The target is the small ribosomal subunit protein bS20 from bacteria, which binds ribosomal RNA. The binder is a 64-residue minibinder built from three helices. The structures and binding outcomes described here are all computed estimates based on predicted interfaces, and none has been measured.

Target sequence: MANHKSAIKRNRQNEKKYERNKAYRTIVKNAIKNVTTEIEAANKDGATLAMKQAEKAISRVASKGVLHKVAASRKISGLAKKVHQLVSAG

Starting binder sequence: SDEDIEELIELLKKLIRRIKREKFSKKIKKKIMKILIQILKETDDEEIQRITFRVMIVLRKMMN

Structure prediction before any mutation:
Amino acid sequence: MANHKSAIKRNRQNEKKYERNKAYRTIVKNAIKNVTTEIEAANKDGATLAMKQAEKAISRVASKGVLHKVAASRKISGLAKKVHQLVSAG
Amino acid sequence: SDEDIEELIELLKKLIRRIKREKFSKKIKKKIMKILIQILKETDDEEIQRITFRVMIVLRKMMN
């Protein structure tokens, strides 16, 4: 009798996690595109709506236990310096 | 990266407080918006992305 059911179960769990993370990234990618499009079109009301919809969508996916690690720490340091200048500027 | 993520989150929270407290010129508000978009494009961290959108919403209300 097969003793490989554990490997099959593990593969299905990995596939389910992969698909959930893919859905999250797709939602974020689309949200960024929508916000950027409305800003470039100078559509003030559309941009505000897109930003609110993006925050709501991201929060909903996060509350379902979507977890991922960020691997771009060197870019985060550079971005932090830029924000620090904004906070410190008079 | 754990310290970097937490530092950026704290700076974004400070930025929200400063935007609510102070008036920025339209030129500076546009510069802030560009940096926020850059953060969204260059980070995959869920908390950073969520708070960045919140900063954008607050900034938009103050651009009136």

The site lies mostly on the target's helices. One part is an apolar strip near the target's C-terminus (I76, L79, A80, V83, L86 and V87), which the binder's helix 1 covers with I5, L8, L11, L12 and L15. There, binder R18 also hydrogen-bonds through its side chain to the backbone of target L86, V87 and A89. Binder helix 3 lies against a second patch, formed by target I32, V35, M51, A54 and I58 and edged by the charged residues K44, K52 and E55. Binder helix 2 touches both parts. Each round below tries its changes on the working design, the best found so far.

## Round 1: positions 43, 45 and 46

The changes are T43→W and D45→V in the loop before helix 3, and E46→I at the start of that helix. T43 lies at the margin of target I76 and L79, and D45 at that of H68 and V70, while E46 packs against Y24 and A62. Predicted affinity decreases, and the working design stays as it is. The model finds no dependable placement for the variant, so its contacts cannot explain the loss or divide it among the three changes.

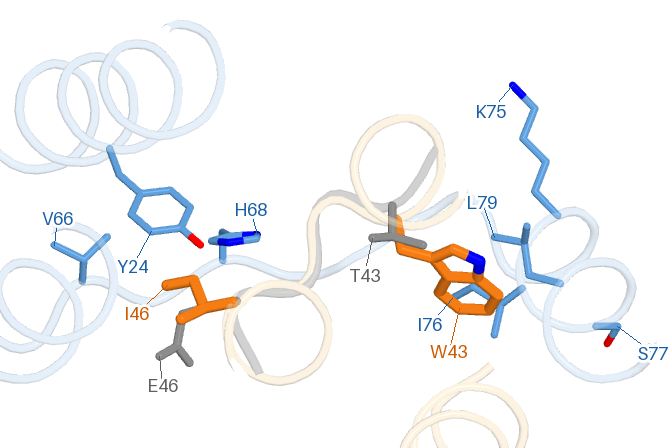
Binder changes E46→I and T43→W (old gray, new orange), laid onto the earlier pose, near target Y24, V66, I76 and L79 (blue). Throughout, dashed lines are the polar contacts of just the one model drawn; only those that persist from model to model count as bonds in the text.

## Round 2: positions 44, 53 and 57

D44→H is in the loop; F53→H and I57→L are in helix 3. D44 makes only slight contact with target Y24, H68 and V70. F53 sits among I32, V35, A54 and I58, and I57 lies against M51, K52 and E55. The calculation disfavors the trio, which is dropped. No reliable pose emerges, but histidine is more polar than phenylalanine and may suit the apolar surroundings of position 53 less well.

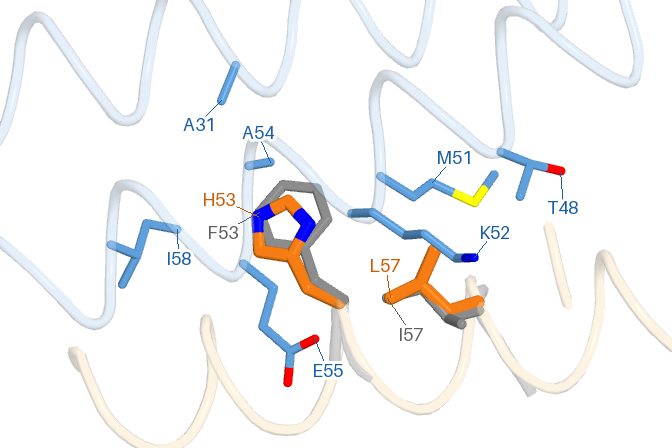
Binder changes F53→H and I57→L, laid onto the earlier pose, near target M51, A54, E55 and I58.

## Round 3: positions 28 and 60

The changes are I28→F in helix 2 and R60→M in helix 3. I28 has no steady target contact, and R60 packs on target K44. Predicted affinity rises by a large margin, and both changes join the working design. F28 now reaches target L86 and A89, while M60 keeps K44 and adds M51. Elsewhere, K41 gains contact with I32 and F53 loses V35. The likely reason is more apolar contact, though the round cannot say which change matters more.

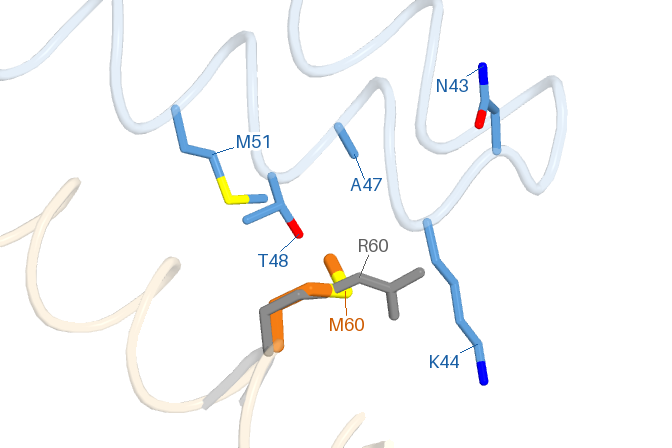
Binder change R60→M, near target N43, K44, A47, T48 and M51.

## Round 4: positions 46 and 53

Two helix 3 changes come together: E46→L and F53→L. E46 packs on target Y24 and A62, and F53 on M51, A54 and I58. Computed binding goes down sharply, so neither change is kept. The variant has no trustworthy pose. Both new side chains are apolar, as is much of the surface nearby, so the contacts leave the result unexplained.

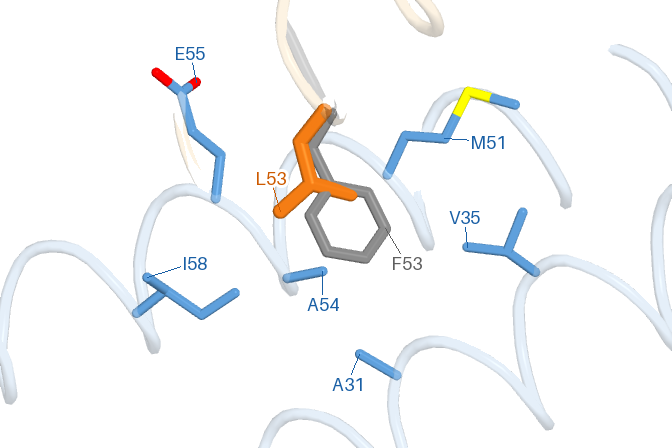
Binder change F53→L, laid onto the earlier pose, near target V35, M51, A54 and I58.

## Round 5: positions 5 and 44

I5→L is in helix 1, where I5 packs on target I76. D44→N is in the loop, where D44 now forms a salt bridge with target R25 and packs on K69. Predicted affinity falls steeply, and the working design is unchanged. The placement of the new side chains is uncertain. Neutral asparagine cannot keep the salt bridge to R25, which may contribute, but I5→L could matter as much.

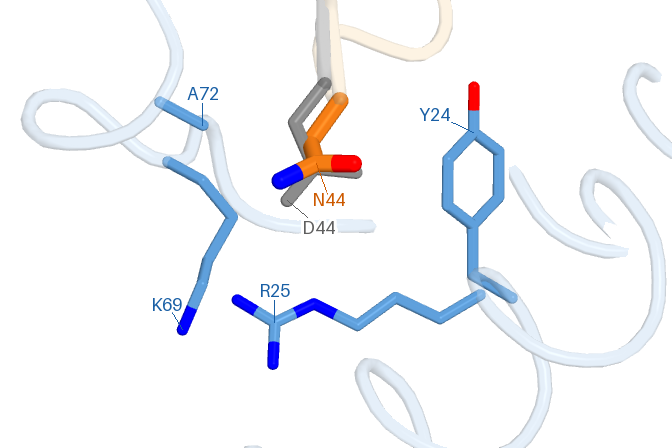
Binder change D44→N, laid onto the earlier pose, near target Y24, R25, K69 and A72.

## Round 6: positions 46, 50 and 53

E46→L and F53→L return, now joined by R50→M, also in helix 3. E46 touches target Y24 and A62; R50 packs on E55, I58 and S59; F53 packs on M51, A54 and I58. This time the calculation favors the variant, and all three changes are carried forward. L46 packs on target V28, I58, A62 and V66, M50 keeps I58 and S59, and L53 meets V35, M51 and A54. K41 also gains a salt bridge with E40, while Q49 loses its hydrogen bond to Y24.

Round 4 tried the other two changes on the same working design, so the reversal comes from adding R50→M in their company. Uncharged methionine probably suits apolar I58 better than arginine does.

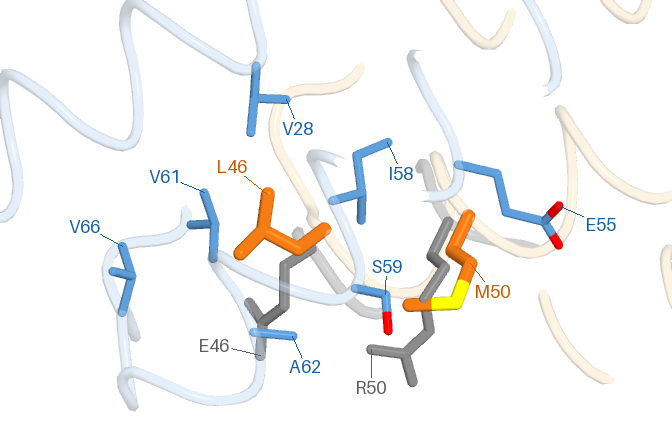
Binder changes E46→L and R50→M, near target V28, E55, I58, A62 and V66.

## Round 7: positions 18, 45 and 53

R18→W is in helix 1, D45→N in the loop, and L53→F restores the starting residue in helix 3. R18 hydrogen-bonds through its side chain to the backbone of target L86, V87 and A89. D45 forms a salt bridge with K69, and L53 packs on V35, M51 and A54. Computed binding drops by a wide margin, and the trio is set aside. The model gives no dependable pose. Losing the charges of R18 and D45 is a plausible cause, but the changes cannot be separated.

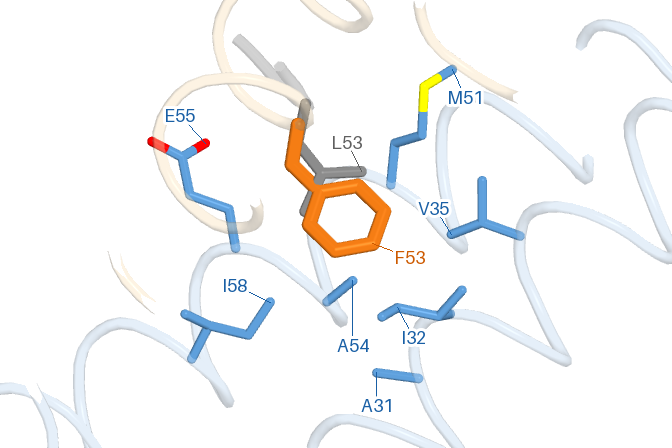
Binder change L53→F, laid onto the earlier pose, near target V35, M51, A54 and I58.

## Round 8: positions 8, 37 and 46

This round changes L8→V in helix 1, I37→F in helix 2 and L46→V in helix 3. L8 packs on target I76, L79, A80 and V83; I37 on I39; L46 on V28, I58, A62 and V66. The variant is strongly disfavored by the calculation, and the working design stands. V8 loses L79 and V83 but gains S77, F37 adds T36, and V46 keeps only I58 while picking up L67. A new salt bridge between binder E7 and target K81 does not make up for the loss. The smaller valines probably cover less of the apolar surface.

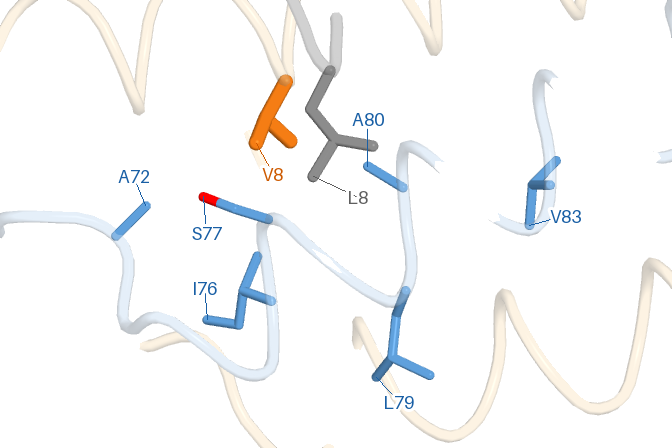
Binder change L8→V, near target I76, S77, L79, A80 and V83.

## Round 9: positions 11 and 15

Both changes are in helix 1: L11→Q and L15→V. L11 packs on target A80, V83 and H84, and L15 on V83, L86 and V87. Predicted affinity decreases, and neither change is adopted. Q11 loses A80, and V15 keeps only V87. L8 and L12 also lose V83, while R18 exchanges its bond to the L86 backbone for one to G90. A polar side chain and a shorter one likely cover this apolar strip less well than two leucines.

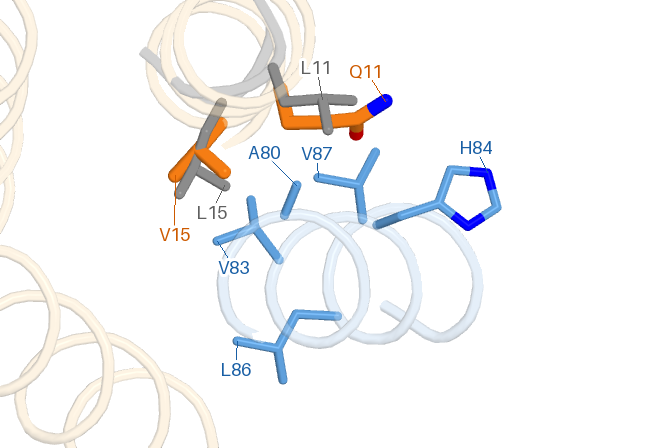
Binder changes L11→Q and L15→V, near target A80, V83, H84, L86 and V87.

## Round 10: positions 15, 18 and 56

L15→W and R18→V are in helix 1, and M56→F is in helix 3. L15 packs on target V83, L86 and V87. R18 bonds to the backbone of L86, V87 and A89, and M56 packs on M51. Predicted affinity falls heavily, so the working design keeps its residues. W15 holds only V87, V18 has no steady contact, and F56 adds I39 to M51. Valine's side chain cannot hydrogen-bond, so losing R18's bonds is a likely part of the cost.

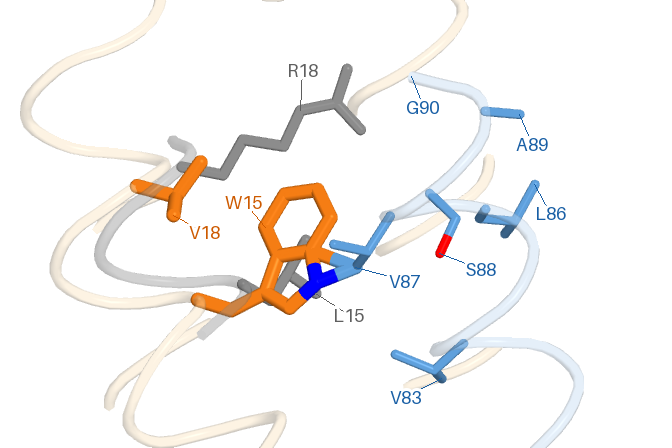
Binder changes L15→W and R18→V, near target V83, L86, V87, A89 and G90.

## Round 11: positions 41 and 42

At the end of helix 2, the changes are K41→L and E42→K. K41 packs on target T36 and forms a salt bridge with E40, while E42 only grazes K75 and L79. Computed binding is essentially unchanged, and the working design is retained. L41 still packs on T36 but loses the salt bridge, and K42 comes near the like-charged K82. The pair's charges seem to count for little in this prediction, or their effects cancel.

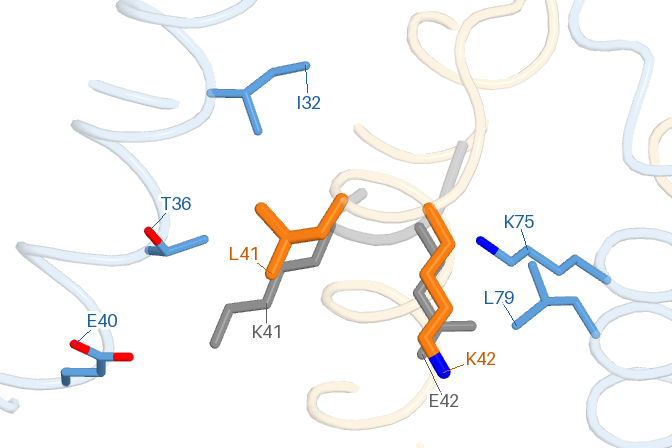
Binder changes K41→L and E42→K, near target T36, E40, K75 and L79.

## Round 12: positions 44 and 48

D44→S is in the loop and I48→V in helix 3. In the current design D44 makes only marginal contact with target H68 and V70, and I48 with I76. Predicted affinity stays about level, and the changes are not carried forward. S44 lies loosely near K69, V70 and A71, while V48 has no steady partner. Both positions sit at the edge of the interface, which probably explains the small effect.

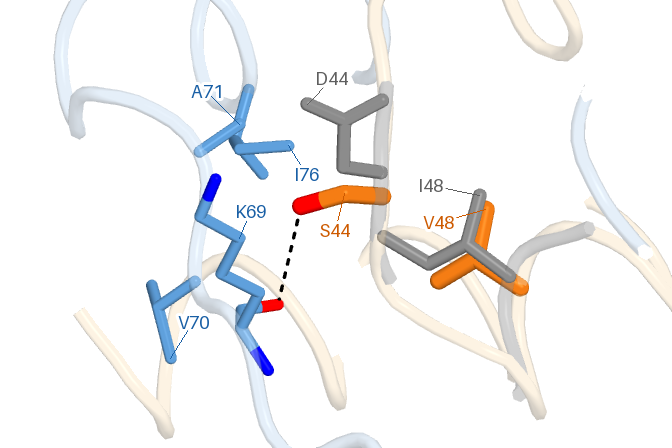
Binder changes D44→S and I48→V, near target K69, V70, A71 and I76.

## Round 13: positions 14 and 53

K14→L is in helix 1, where K14 packs on target V87. L53→H is in helix 3, where L53 packs on V35, M51 and A54. The calculation disfavors this pair by a large margin, and it is discarded. L14 still packs on V87, but H53 gives up V35 and A54 for I58. M50 also loses S59, and L46 loses I58. Histidine's polarity is a likely problem in this apolar patch, although K14→L may share the blame.

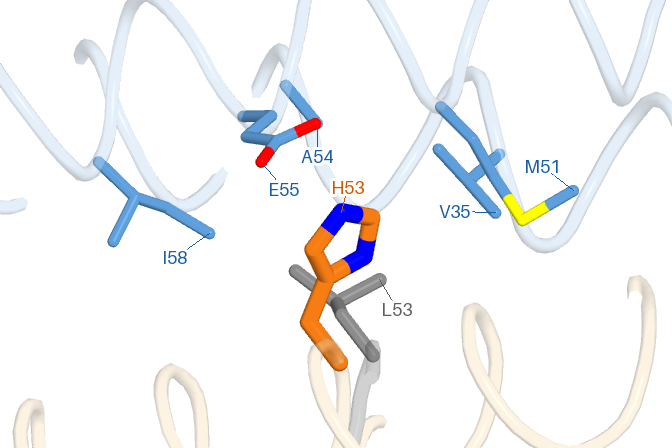
Binder change L53→H, near target V35, M51, A54 and I58.

## Round 14: positions 11, 12 and 15

Three helix 1 leucines change at once: L11→A, L12→W and L15→Q. L11 packs on target A80, V83 and H84, L12 on V83, and L15 on V83, L86 and V87. Predicted affinity goes down, and the leucines remain. The pose shifts: W12 gains L79 and A80, but A11 has no steady contact and Q15 barely meets A80. The tryptophan's added contact apparently does not replace the apolar cover lost on either side of it.

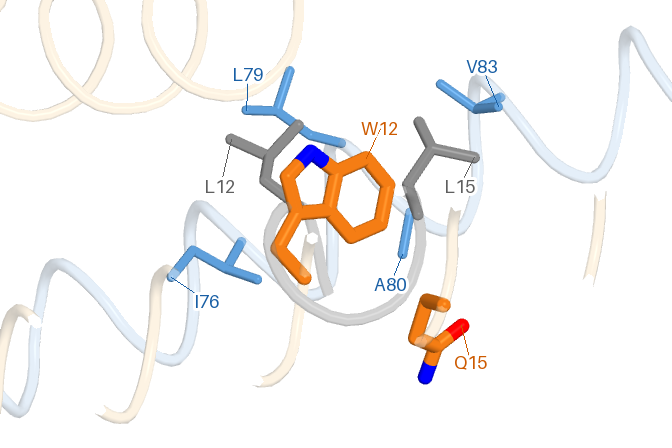
Binder changes L12→W and L15→Q, with the old binder laid onto the new pose, near target I76, L79, A80 and V83.

## Round 15: positions 35 and 57

I35→V is in helix 2, where I35 packs on target K82 and L86. I57→R is in helix 3, where I57 packs on M51 and K52. Predicted affinity increases, and both changes enter the working design. V35 keeps L86 but drops K82, which Q38 now packs against. R57 keeps M51 and K52 and adds a salt bridge with E55. That opposite-charge pairing probably helps, despite the like charge of nearby K52, but I35→V is not tested separately.

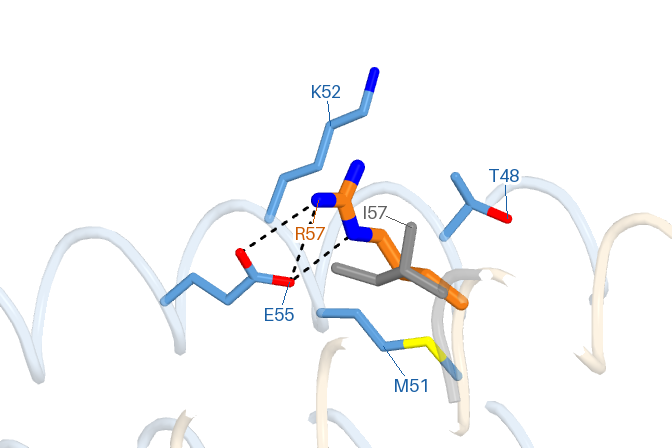
Binder change I57→R, near target T48, M51, K52 and E55.

## Round 16: positions 12 and 41

The changes are L12→Q in helix 1 and K41→Q in helix 2. L12 packs on target V83; K41 packs on T36 and forms a salt bridge with E40. The calculation sees almost no difference, and the working design is kept. Q12 barely meets V83, and Q41 is only loosely near T36 and E40. These two contacts appear to add little to the prediction, unless a gain at one position hides a loss at the other.

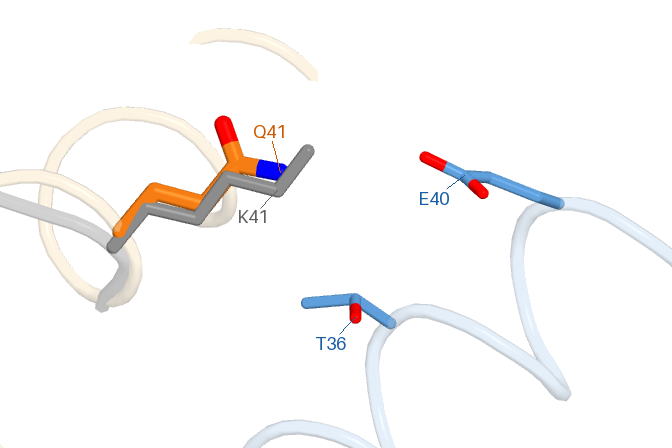
Binder change K41→Q, near target T36 and E40.

## Round 17: positions 5, 38 and 45

I5→S is in helix 1, Q38→F in helix 2 and D45→E in the loop. I5 packs on target I76, Q38 packs on L79 and K82 and hydrogen-bonds to K82, and D45 forms a salt bridge with K69. Computed binding goes down markedly, and none of the three is kept. The new pose is too uncertain to read. Phenylalanine's side chain cannot replace Q38's hydrogen bond, which may be one cause among several.

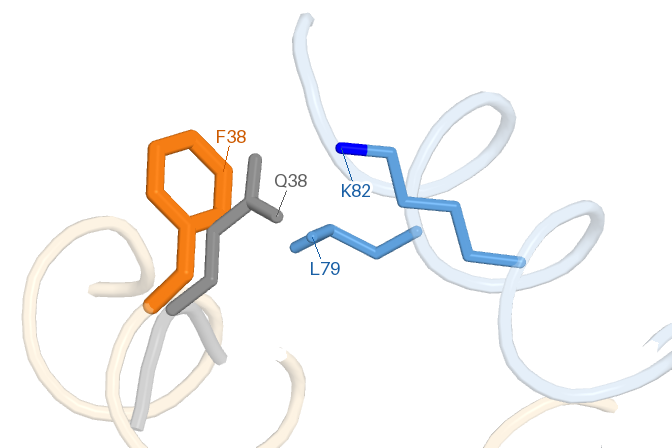
Binder change Q38→F, laid onto the earlier pose, near target L79 and K82.

## Round 18: positions 18, 32 and 57

R18→L is in helix 1, I32→F in helix 2 and R57→F in helix 3. R18 bonds to the backbone of target L86, V87 and A89, I32 packs on L86, and R57 packs on M51 and K52 and pairs with E55. Predicted affinity falls, leaving the working design in place. L18 keeps only V87, F32 still meets L86, and F57 still packs on M51 and K52. F28, however, loses both L86 and A89. Replacing two arginines with apolar residues removes the backbone bonds and the salt bridge, a likely cost.

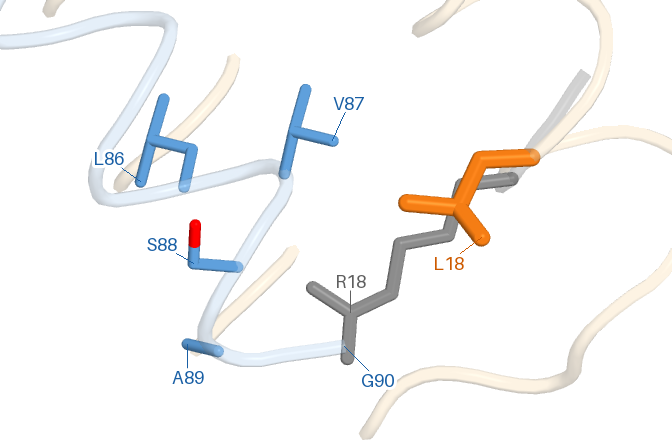
Binder change R18→L, near target L86, V87, A89 and G90.

## Round 19: positions 18 and 31

R18→K is in helix 1 and K31→E in helix 2. R18 makes the same backbone bonds as before, and K31 packs on target L86. Predicted affinity barely moves, and the working design stays unchanged. K18 still bonds to the backbone of V87 and A89, losing only L86, and E31 still packs on L86. Keeping a positively charged, hydrogen-bonding side chain at position 18 probably preserves most of what arginine provides.

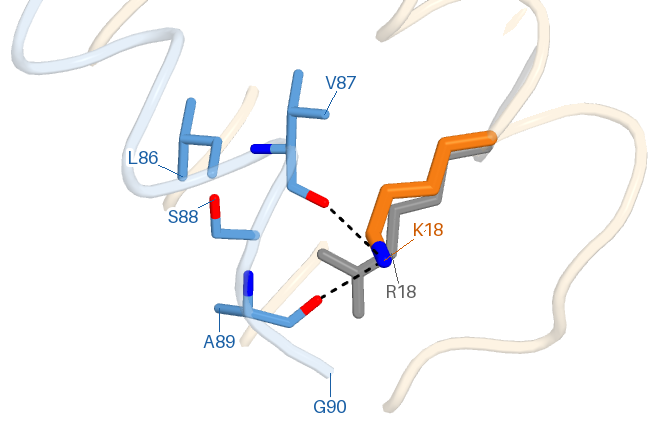
Binder change R18→K, near target L86, V87, A89 and G90.

## The best design

The best design overall is the working design set in round 15. It differs from the start by I28→F, I35→V, E46→L, R50→M, F53→L, I57→R and R60→M, and its predicted affinity is far higher.

Final binder sequence: SDEDIEELIELLKKLIRRIKREKFSKKFKKKIMKVLIQILKETDDLEIQMITLRVMRVLMKMMN

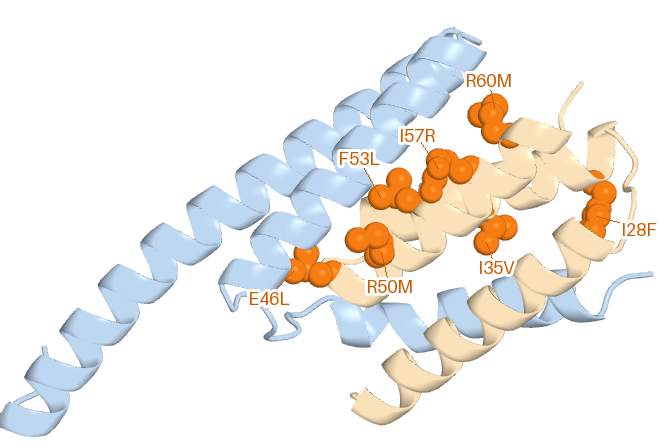
The whole final complex, with the target pale blue, the binder pale orange, and the side chains that differ from the start shown as orange spheres.

## What this target wants from a binder

Along the target's C-terminal strip, the predictions favor apolar side chains of good size. L8, L11 and L15 cover I76 through V87, and every round that replaces one of them loses, though always alongside other changes. L12 looks more tolerant, since glutamine there, paired with K41→Q, costs almost nothing. F28 adds cover over L86 and A89. Position 18 is best kept basic: lysine, tried with K31→E, holds level, while tryptophan, valine and leucine appear only in losing groups.

Against the middle patch, the predictions favor L46, M50 and L53 as a set. The two leucines without M50 do badly, so neighboring positions should be designed together. Histidine at position 53 features in two losing rounds and is best avoided. At the charged edge, R57 can pair with E55, and M60 lies against K44 and I39, although each arrived with a partner change.

Positions 41, 42, 44 and 48 leave more freedom, at least for the changes tried in the later designs. I5, Q38 and D45 are safer left alone: their replacements all appear in losing groups, though none was tested by itself.